Side chains for a minibinder against a cytochrome c domain protein

A helical tryptophan, with a valine and a phenylalanine close by, marks the binding site on the target, a cytochrome c domain-containing protein from Alphaproteobacteria. The binder is a 64-residue miniprotein. All structures and outcomes here are computed, with no experiment behind them.

Target sequence: MLTLLPFAGARAAAGDVNAGREKARLCAPCHGQNGISSRPGIPSLAGQRDQFLQWQLVFFRSGRRPNPVMVPILAKLSDRDIRDLGAYFASLPPNTQPAATRPDEALRARGQAIVAQHHCANCHTDSFRGERAAASLANQRQDYLVKALTDYRSAARPSVGVAAMTEAASGLSDDDIAAIATYLAMLGPAGR

Starting binder: MSEDNYIEEIGDGLRLKARPDNKAAVEFVRKAKKLGLSKSDIKYLFNMYKEDFPNSEFLTLELK

In silico complex, binder last:
């Protein structure tokens, strides 16, 4: 009995990036070949946190996060598939490009202030690249961020544990959500 | 060994083995069950990254 290797011996099997790449071919028509989405309403997955991705895949597979497109695609994923997909997308280079054109600067600045006032960086980190189960938000599509925050606020999208976004979003107005989404989508390569 | 058992299935429910002051682990299991996640999904998510639930001393809770 050796306690010197508790994490190595106790860790669940890590996801296999190469197996995940093969499994991710079904995702690419919507989420992009490199995990960077150019489709309205469809999030980029490149560089997303592995733990966050696995949480979302379980929520889709279980039907607890409803989506008429994603749920049928994901309903038969095994636990191994979920681990492999999470590892694969987390290994991809993240999107570092802001939205194509500069938005209303007043709206972006308002979003920056709201994010600071609500301490969003306490969970999503100062760069908004996230950690553990807290999603990477920087340079995500603005339209997806609006939908995600709206869905959390209404509880149409569940959250539990360290990813308690339903409570975090509950006091945000539509204008707050638009401002936050604009700010996060426009962050530069350092997440600023 | 028993230090690594954070969650187990019992009958129709789950037994959470967590430290007495680990409210996050208790709240996670309660909320996940309320959302209708299956026992196997709850176990999967709980065990995925155990570093979120600080180590080895346990309080046993049974959740239906």
């Amino acid at each position: 009995m050796l306690t010197l290797l508790p994490f190595a011996g106790a860790r669940a099997a890590a996801g296999d990036v190469n197996a995940g790449r093969e499994k991710a071919r079904l995702c690419a028509p919507c989420h992009g070949q490199n995990g960077i989405s150019s489709r309205p309403g469809i999030p980029s997955l490149a560089g997303q946190r592995d733990q966050f991705l696995q949480w979302q895949l379980v929520f889709f597979r279980s039907g607890r996060r409803p989506n008429p497109v994603m749920v049928p695609i994901l309903a038969k994923l095994s636990d191994r598939d979920i681990r492999d997909l999470g590892a694969y997308f987390a290994s991809l280079p993240p999107n570092t490009q802001p939205a194509a054109t500069r938005p209303d600067e007043a709206l972006r600045a308002r979003g920056q202030a709201i994010v600071a006032q609500h301490h969003c960086a306490n969970c999503h980190t100062d760069s908004f690249r996230g950690e553990r189960a807290a999603a990477s938000l920087a340079n995500q599509r603005q339209d997806y961020l609006v939908k995600a925050l709206t869905d959390y606020r209404s509880a149409a999208r569940p959250s539990v544990g360290v990813a308690a976004m339903t409570e975090a979003a509950s006091g945000l107005s539509d204008d707050d959500i638009a401002a936050i989404a604009t700010y996060l989508a426009m962050l530069g390569p350092a997440g600023r | 060994m028993s230090e690594d058992n954070y969650i187990e299935e019992i009958g129709d429910g789950l037994r959470l083995k967590a430290r007495p002051d680990n409210k996050a682990a208790v709240e996670f299991v309660r909320k996940a069950k309320k959302l209708g996640l299956s026992k196997s999904d709850i176990k999967y998510l709980f065990n995925m990254y155990k570093e979120d639930f600080p180590n080895s001393e346990f309080l046993t809770l049974e959740l239906k």

The binder's second helix lies across target Gln51, Gln54, Trp55 and Val58, while its first helix reaches a target loop carrying Pro158 and Val160. Each step makes one or more swaps in the parent sequence, meaning the best binder so far.

Is binding better after changing glycine 36 to tyrosine, leucine 45 to tyrosine and aspartate 52 to arginine? No, it is predicted to be worse, with no reliable pose. In the parent, Gly36 grazes target Arg64, Leu45 rests on target Trp55 and Val58, and Asp52 forms a salt bridge with target Arg132. Crowding or charge repulsion could be responsible, but their effects cannot be separated.

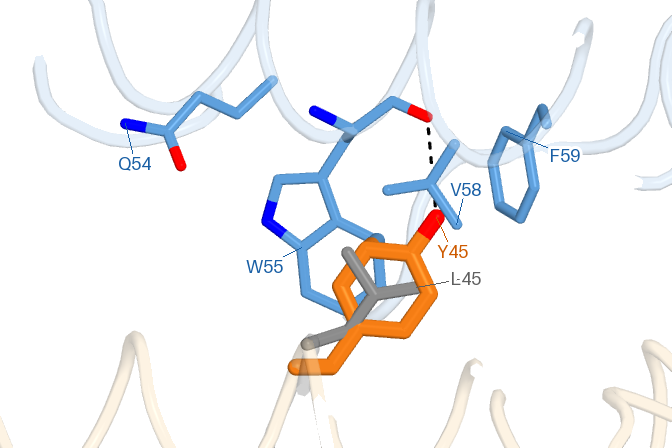
Leucine 45 to tyrosine, with the old side chain gray, the new one orange, and target Gln54, Trp55, Val58 and Phe59 blue. The close-ups each come from a single predicted structure, whose polar contacts are dashed; the discussion ignores those that don't recur across predictions.

Does the lysine 50 to arginine variant bind more tightly or more loosely than the parent sequence? Neither; it is predicted to bind about as well, and the swap is not kept. Lys50, on the binder's second helix, only brushes target Ala10. The pose shifts and arginine finds no lasting partner, suggesting that this position contributes little.

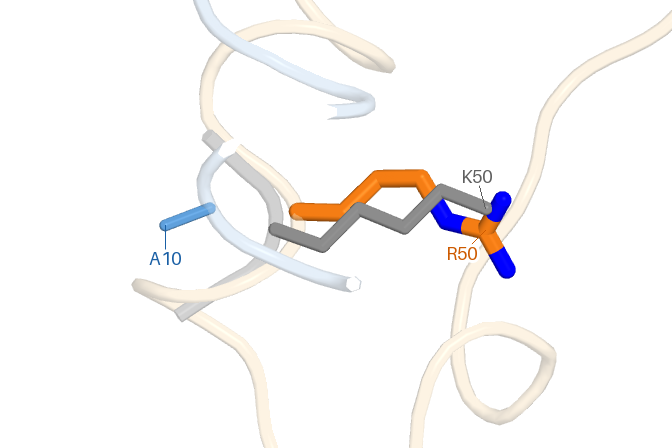
Lysine 50 to arginine, shown with target Ala10.

I need a binder at least as good as the parent sequence. Does aspartate 41 to glutamate clear that bar? No, it falls short in the prediction. Binder Asp41 touches target Val58 and forms a salt bridge with target Arg61, close to the like charge of target Asp79. Glutamate keeps the charge yet gives no dependable pose, so its extra length may fit poorly here.

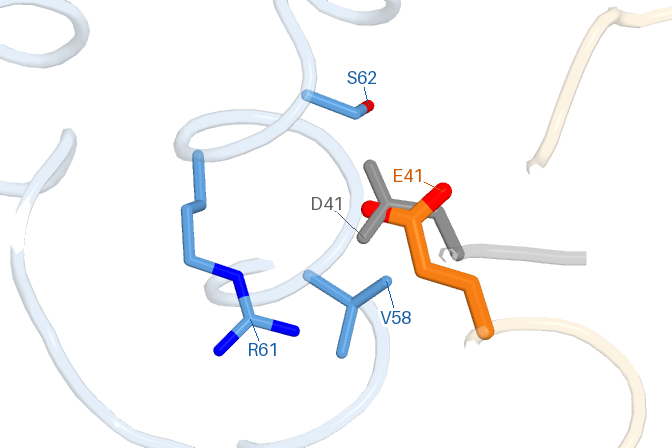
Aspartate 41 to glutamate, with target Val58, Arg61 and Ser62.

What happens to affinity when leucine 35 to proline is introduced? Predicted affinity falls, and the binder's placement becomes uncertain. Binder Leu35 sits against target Pro158 and Val160. Proline has less reach and lacks the backbone hydrogen used in helical bonding, so it may both lose that contact and disturb the first helix.

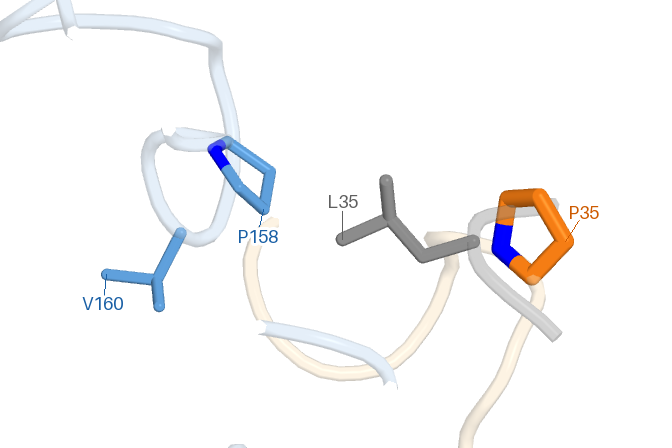
Leucine 35 to proline, with target Pro158 and Val160.

Is binding better after tyrosine 44 to lysine, methionine 48 to threonine and glutamate 51 to glutamine, or not? It is computed to be worse, with no settled pose. Binder Tyr44 hydrogen-bonds to target Gln54 and nestles among target Val58, Asp79, Ile82 and Arg83. Binder Met48 covers target Gln51, Gln54 and Trp55. Since binder Glu51 has no steady partner, the first two swaps are the likelier causes.

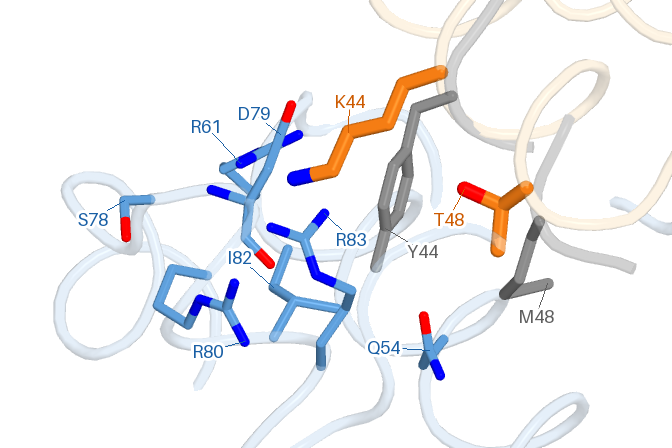
Tyrosine 44 to lysine and methionine 48 to threonine, overlaid on the parent's pose, with target Gln54, Asp79, Ile82 and Arg83.

Would you tell me whether aspartate 41 to glutamate, tyrosine 44 to tryptophan and leucine 45 to lysine together tighten or loosen binding? They loosen it in the model, and no trustworthy pose emerges. All three original residues touch target Val58, so much of its surroundings change at once. The glutamate is already unfavorable alone, which leaves the effect of tryptophan unknown.

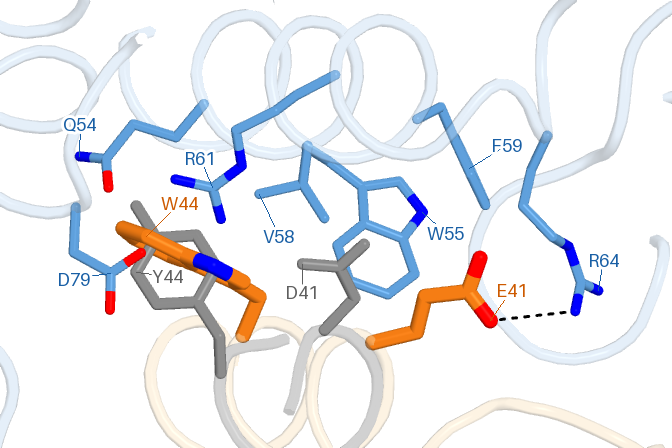
Tyrosine 44 to tryptophan and aspartate 41 to glutamate, with target Gln54, Val58, Arg61 and Asp79.

Does leucine 45 to aspartate at least match the parent sequence? No, it is predicted to fall short, without a convincing pose. Binder Leu45 covers the nonpolar side chains of target Trp55 and Val58. Burying a short, charged group there would probably cost it its surrounding water and return little packing.

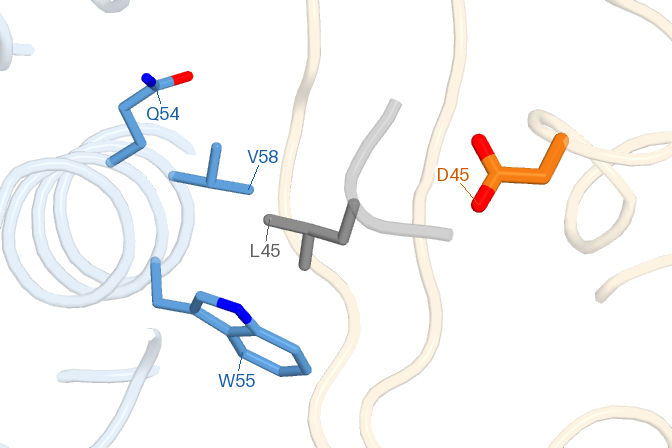
Leucine 45 to aspartate, overlaid on the parent's pose, with target Gln54, Trp55 and Val58.

What does tyrosine 44 to lysine do to affinity on its own? Computed affinity falls, and the binder cannot be placed reliably. Lysine could in principle pair with target Asp79, but a thin, flexible chain seems a poor substitute for a ring that spans target Val58, Ile82 and Arg83 while bonding to Gln54.

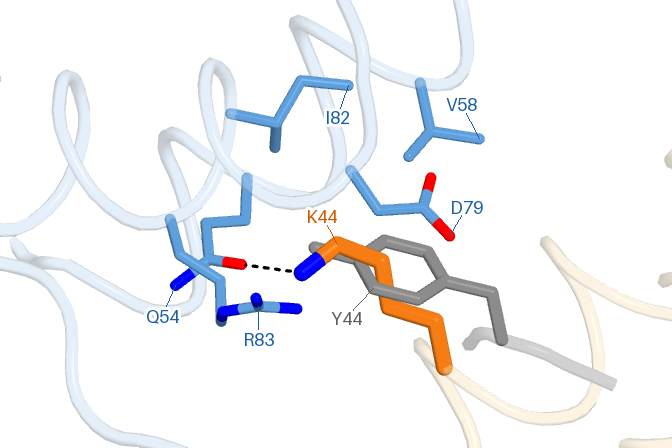
Tyrosine 44 to lysine, with target Gln54, Val58, Asp79, Ile82 and Arg83.

Is binding better after leucine 45 to lysine alone? No, the prediction is worse and the pose uncertain. Both signs of charge now fare badly where leucine meets target Trp55 and Val58, which suggests that this patch needs a nonpolar partner.

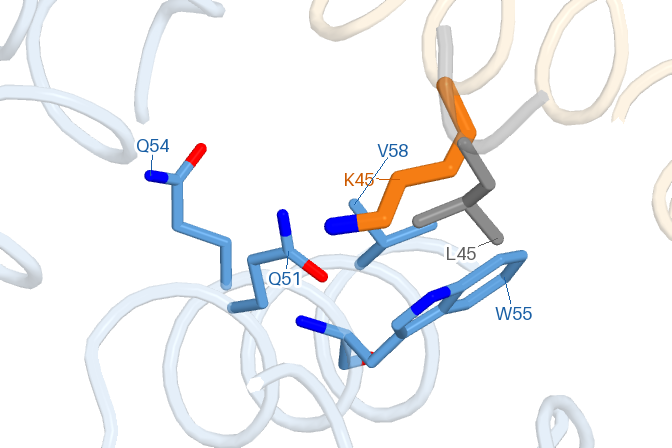
Leucine 45 to lysine, with target Gln51, Gln54, Trp55 and Val58.

Does methionine 48 to alanine make the binder hold more tightly or more loosely? More loosely, by prediction, with no clear pose. Alanine suits a helix well, so the likelier problem is reach: a methyl group cannot fill the space that methionine occupies against target Gln51, Gln54 and Trp55.

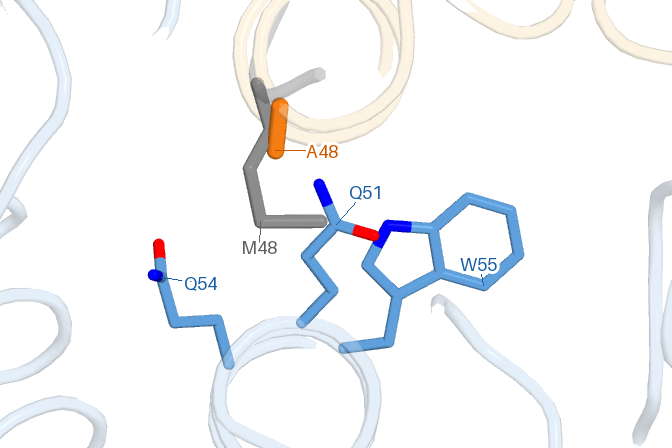
Methionine 48 to alanine, with target Gln51, Gln54 and Trp55.

With the parent sequence as the bar, does tyrosine 44 to leucine clear it? No, its modelled binding falls short, and its placement is doubtful. Leucine offers neither the hydroxyl that bonds to target Gln54 nor the broad ring that meets target Val58, Ile82 and Arg83. Being hydrophobic is apparently not enough here.

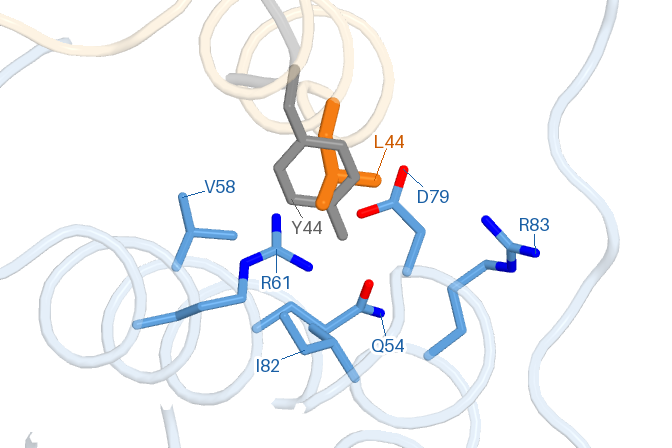
Tyrosine 44 to leucine, with target Gln54, Val58, Ile82 and Arg83.

What happens to affinity with phenylalanine 28 to aspartate? Predicted affinity rises, and this variant becomes the parent sequence. Phe28, on the binder's first helix, lies against target Trp55 and Val160, whereas aspartate only skims target Val160 and Gly161 in a shifted pose. These lighter contacts do not explain the gain, though removing the ring may let the binder settle more comfortably.

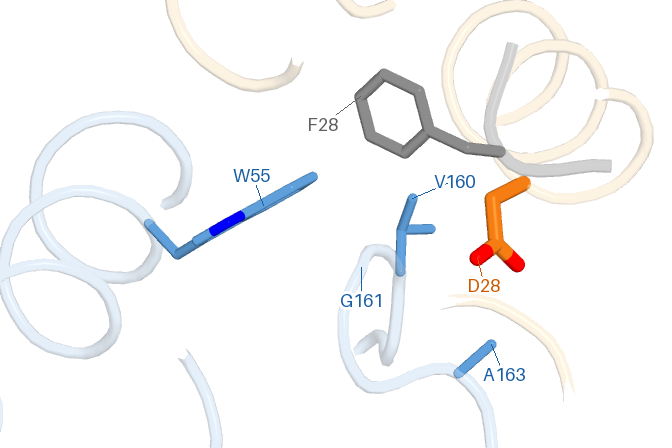
Phenylalanine 28 to aspartate, with target Trp55, Val160, Gly161 and Ala163.

Is binding better after methionine 48 to leucine, or not? Not better; the prediction is about unchanged, so methionine stays. Leucine keeps the contact with target Gln54 but loses those with target Gln51 and Trp55. Unlike alanine, it seems to supply enough bulk.

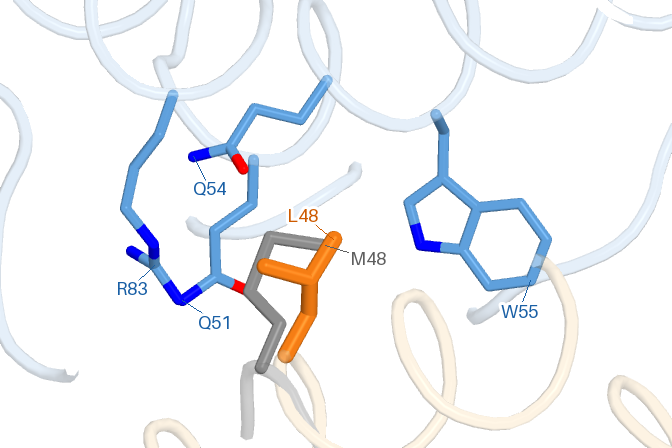
Methionine 48 to leucine, with target Gln51, Gln54, Trp55 and Arg83.

Could you say whether leucine 45 to isoleucine gives tighter or looser binding? Looser, according to the prediction. Both side chains meet target Trp55 and Val58, so the contacts alone do not account for it. Isoleucine branches nearer the backbone, which may suit the helix or the patch less well.

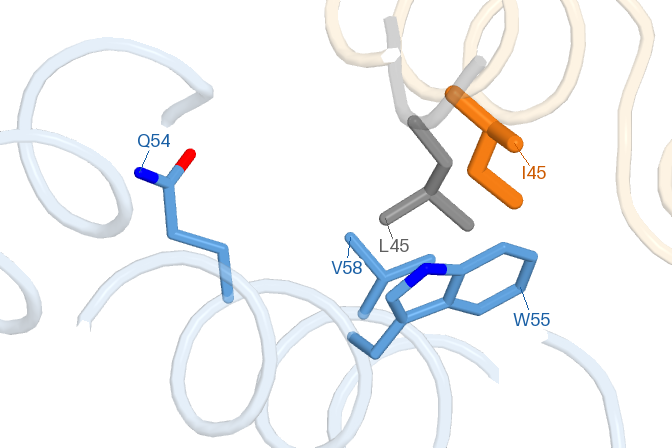
Leucine 45 to isoleucine, with target Gln54, Trp55 and Val58.

Is the tyrosine 49 to valine variant at least as good as the parent sequence? Yes, it is predicted to surpass it, and the swap is carried forward. In the current parent, Tyr49 touches target Gln51 and Trp55, while valine touches only Gln51. No new contact explains the improvement; perhaps a compact side chain lets the second helix sit better.

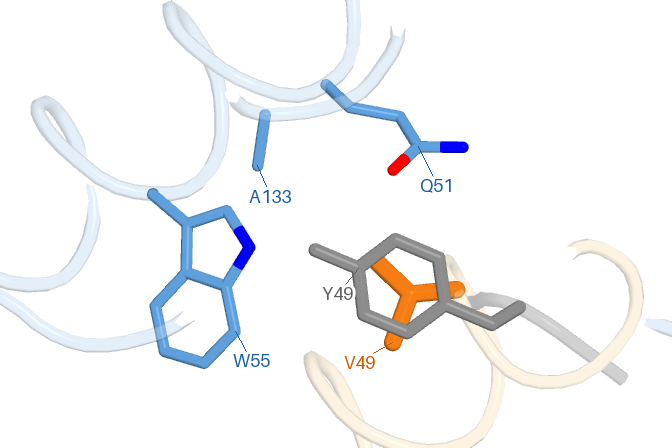
Tyrosine 49 to valine, with target Gln51, Trp55 and Ala133.

How does affinity respond to isoleucine 10 to valine, aspartate 28 to phenylalanine and tyrosine 44 to phenylalanine? Predicted affinity falls sharply. Binder position 10, on a strand, has no steady target contact either way. Binder Asp28 by now hydrogen-bonds to the backbone of target Gly161, and phenylalanine trades that bond for packing against target Trp55, Val160 and Gly161. Binder Phe44 keeps the ring's contacts but loses the bond to target Gln54. Both lost bonds may matter, though this step isolates neither.

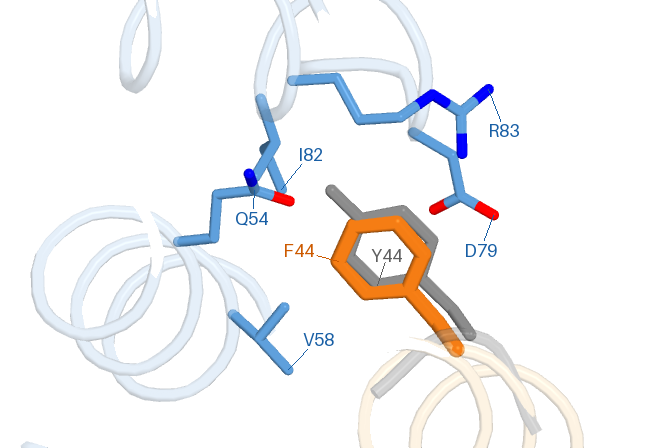
Tyrosine 44 to phenylalanine, with target Gln54, Val58, Asp79, Ile82 and Arg83.

Is binding better after aspartate 28 to alanine, tyrosine 44 to glutamine and leucine 45 to glutamine? No, it is computed to be far worse, with no credible pose. Alanine's side chain cannot bond to target Gly161, and the glutamines replace the ring and hydrocarbon around target Val58 with polar amides. The losses plausibly add up, in unknown shares.

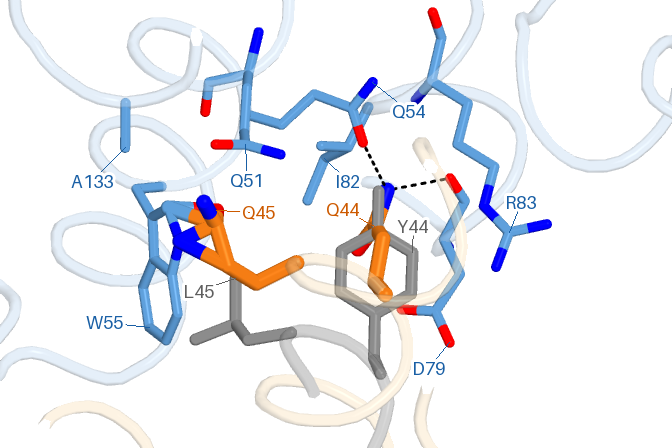
Tyrosine 44 to glutamine and leucine 45 to glutamine, with target Gln54, Trp55, Ile82 and Arg83.

With alanine 32 to leucine, methionine 48 to leucine and lysine 50 to arginine, does the binder hold more tightly or more loosely? Far more tightly, by prediction, and all three swaps are kept. Binder Ala32 hardly reaches target Val160, whereas leucine extends from the first helix to target Trp55, Phe59 and Val160. Binder Leu48 meets target Gln51 and Gln54 but gives up Trp55, and binder Arg50 has no lasting partner. Those two swaps are each neutral in earlier parents, so the added packing at position 32 is a plausible explanation, but it is never tested alone and the gain belongs to the trio.

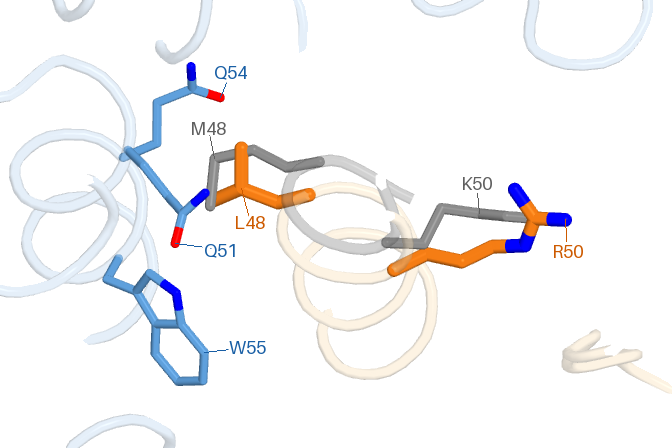
Methionine 48 to leucine and lysine 50 to arginine, with target Gln51, Gln54 and Trp55.

That variant is the best overall, with a confidently modelled interface and predicted binding far better than the start. It carries Asp28, Leu32, Leu48, Val49 and Arg50.

Final binder: MSEDNYIEEIGDGLRLKARPDNKAAVEDVRKLKKLGLSKSDIKYLFNLVREDFPNSEFLTLELK

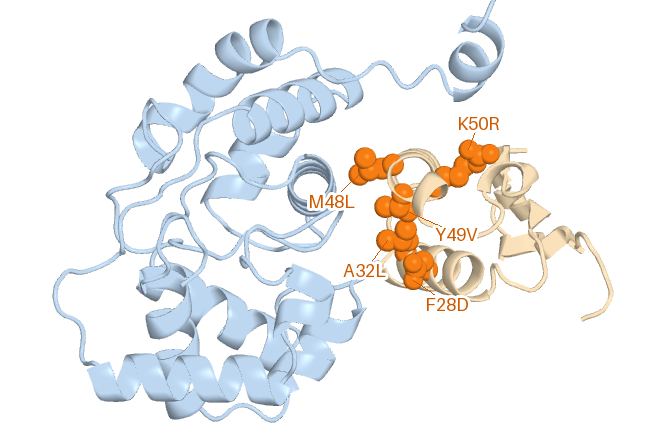
The whole final complex, with the target pale blue, the binder pale orange and side chains that differ from the start as orange spheres.

What does this target want from a binder? The predictions favor nonpolar cover for its central patch, with binder Leu45 on target Trp55 and Val58, and binder Leu32 joining target Trp55, Phe59 and Val160. Binder Leu35 and Leu37 extend that cover around target Phe59. At binder position 44 they favor tyrosine, which supplies both a broad ring and a hydrogen bond to target Gln54.

Around this core, they favor methionine or leucine at binder position 48, valine over tyrosine at 49, and aspartate over phenylalanine at 28. Binder Asp41 and Asp52 provide salt bridges to target Arg61 and Arg132 respectively, while position 50 accepts lysine or arginine. In the binder, the predictions argue against charge or isoleucine at 45, lysine or leucine at 44, alanine at 48, proline at 35 and the longer acid at 41.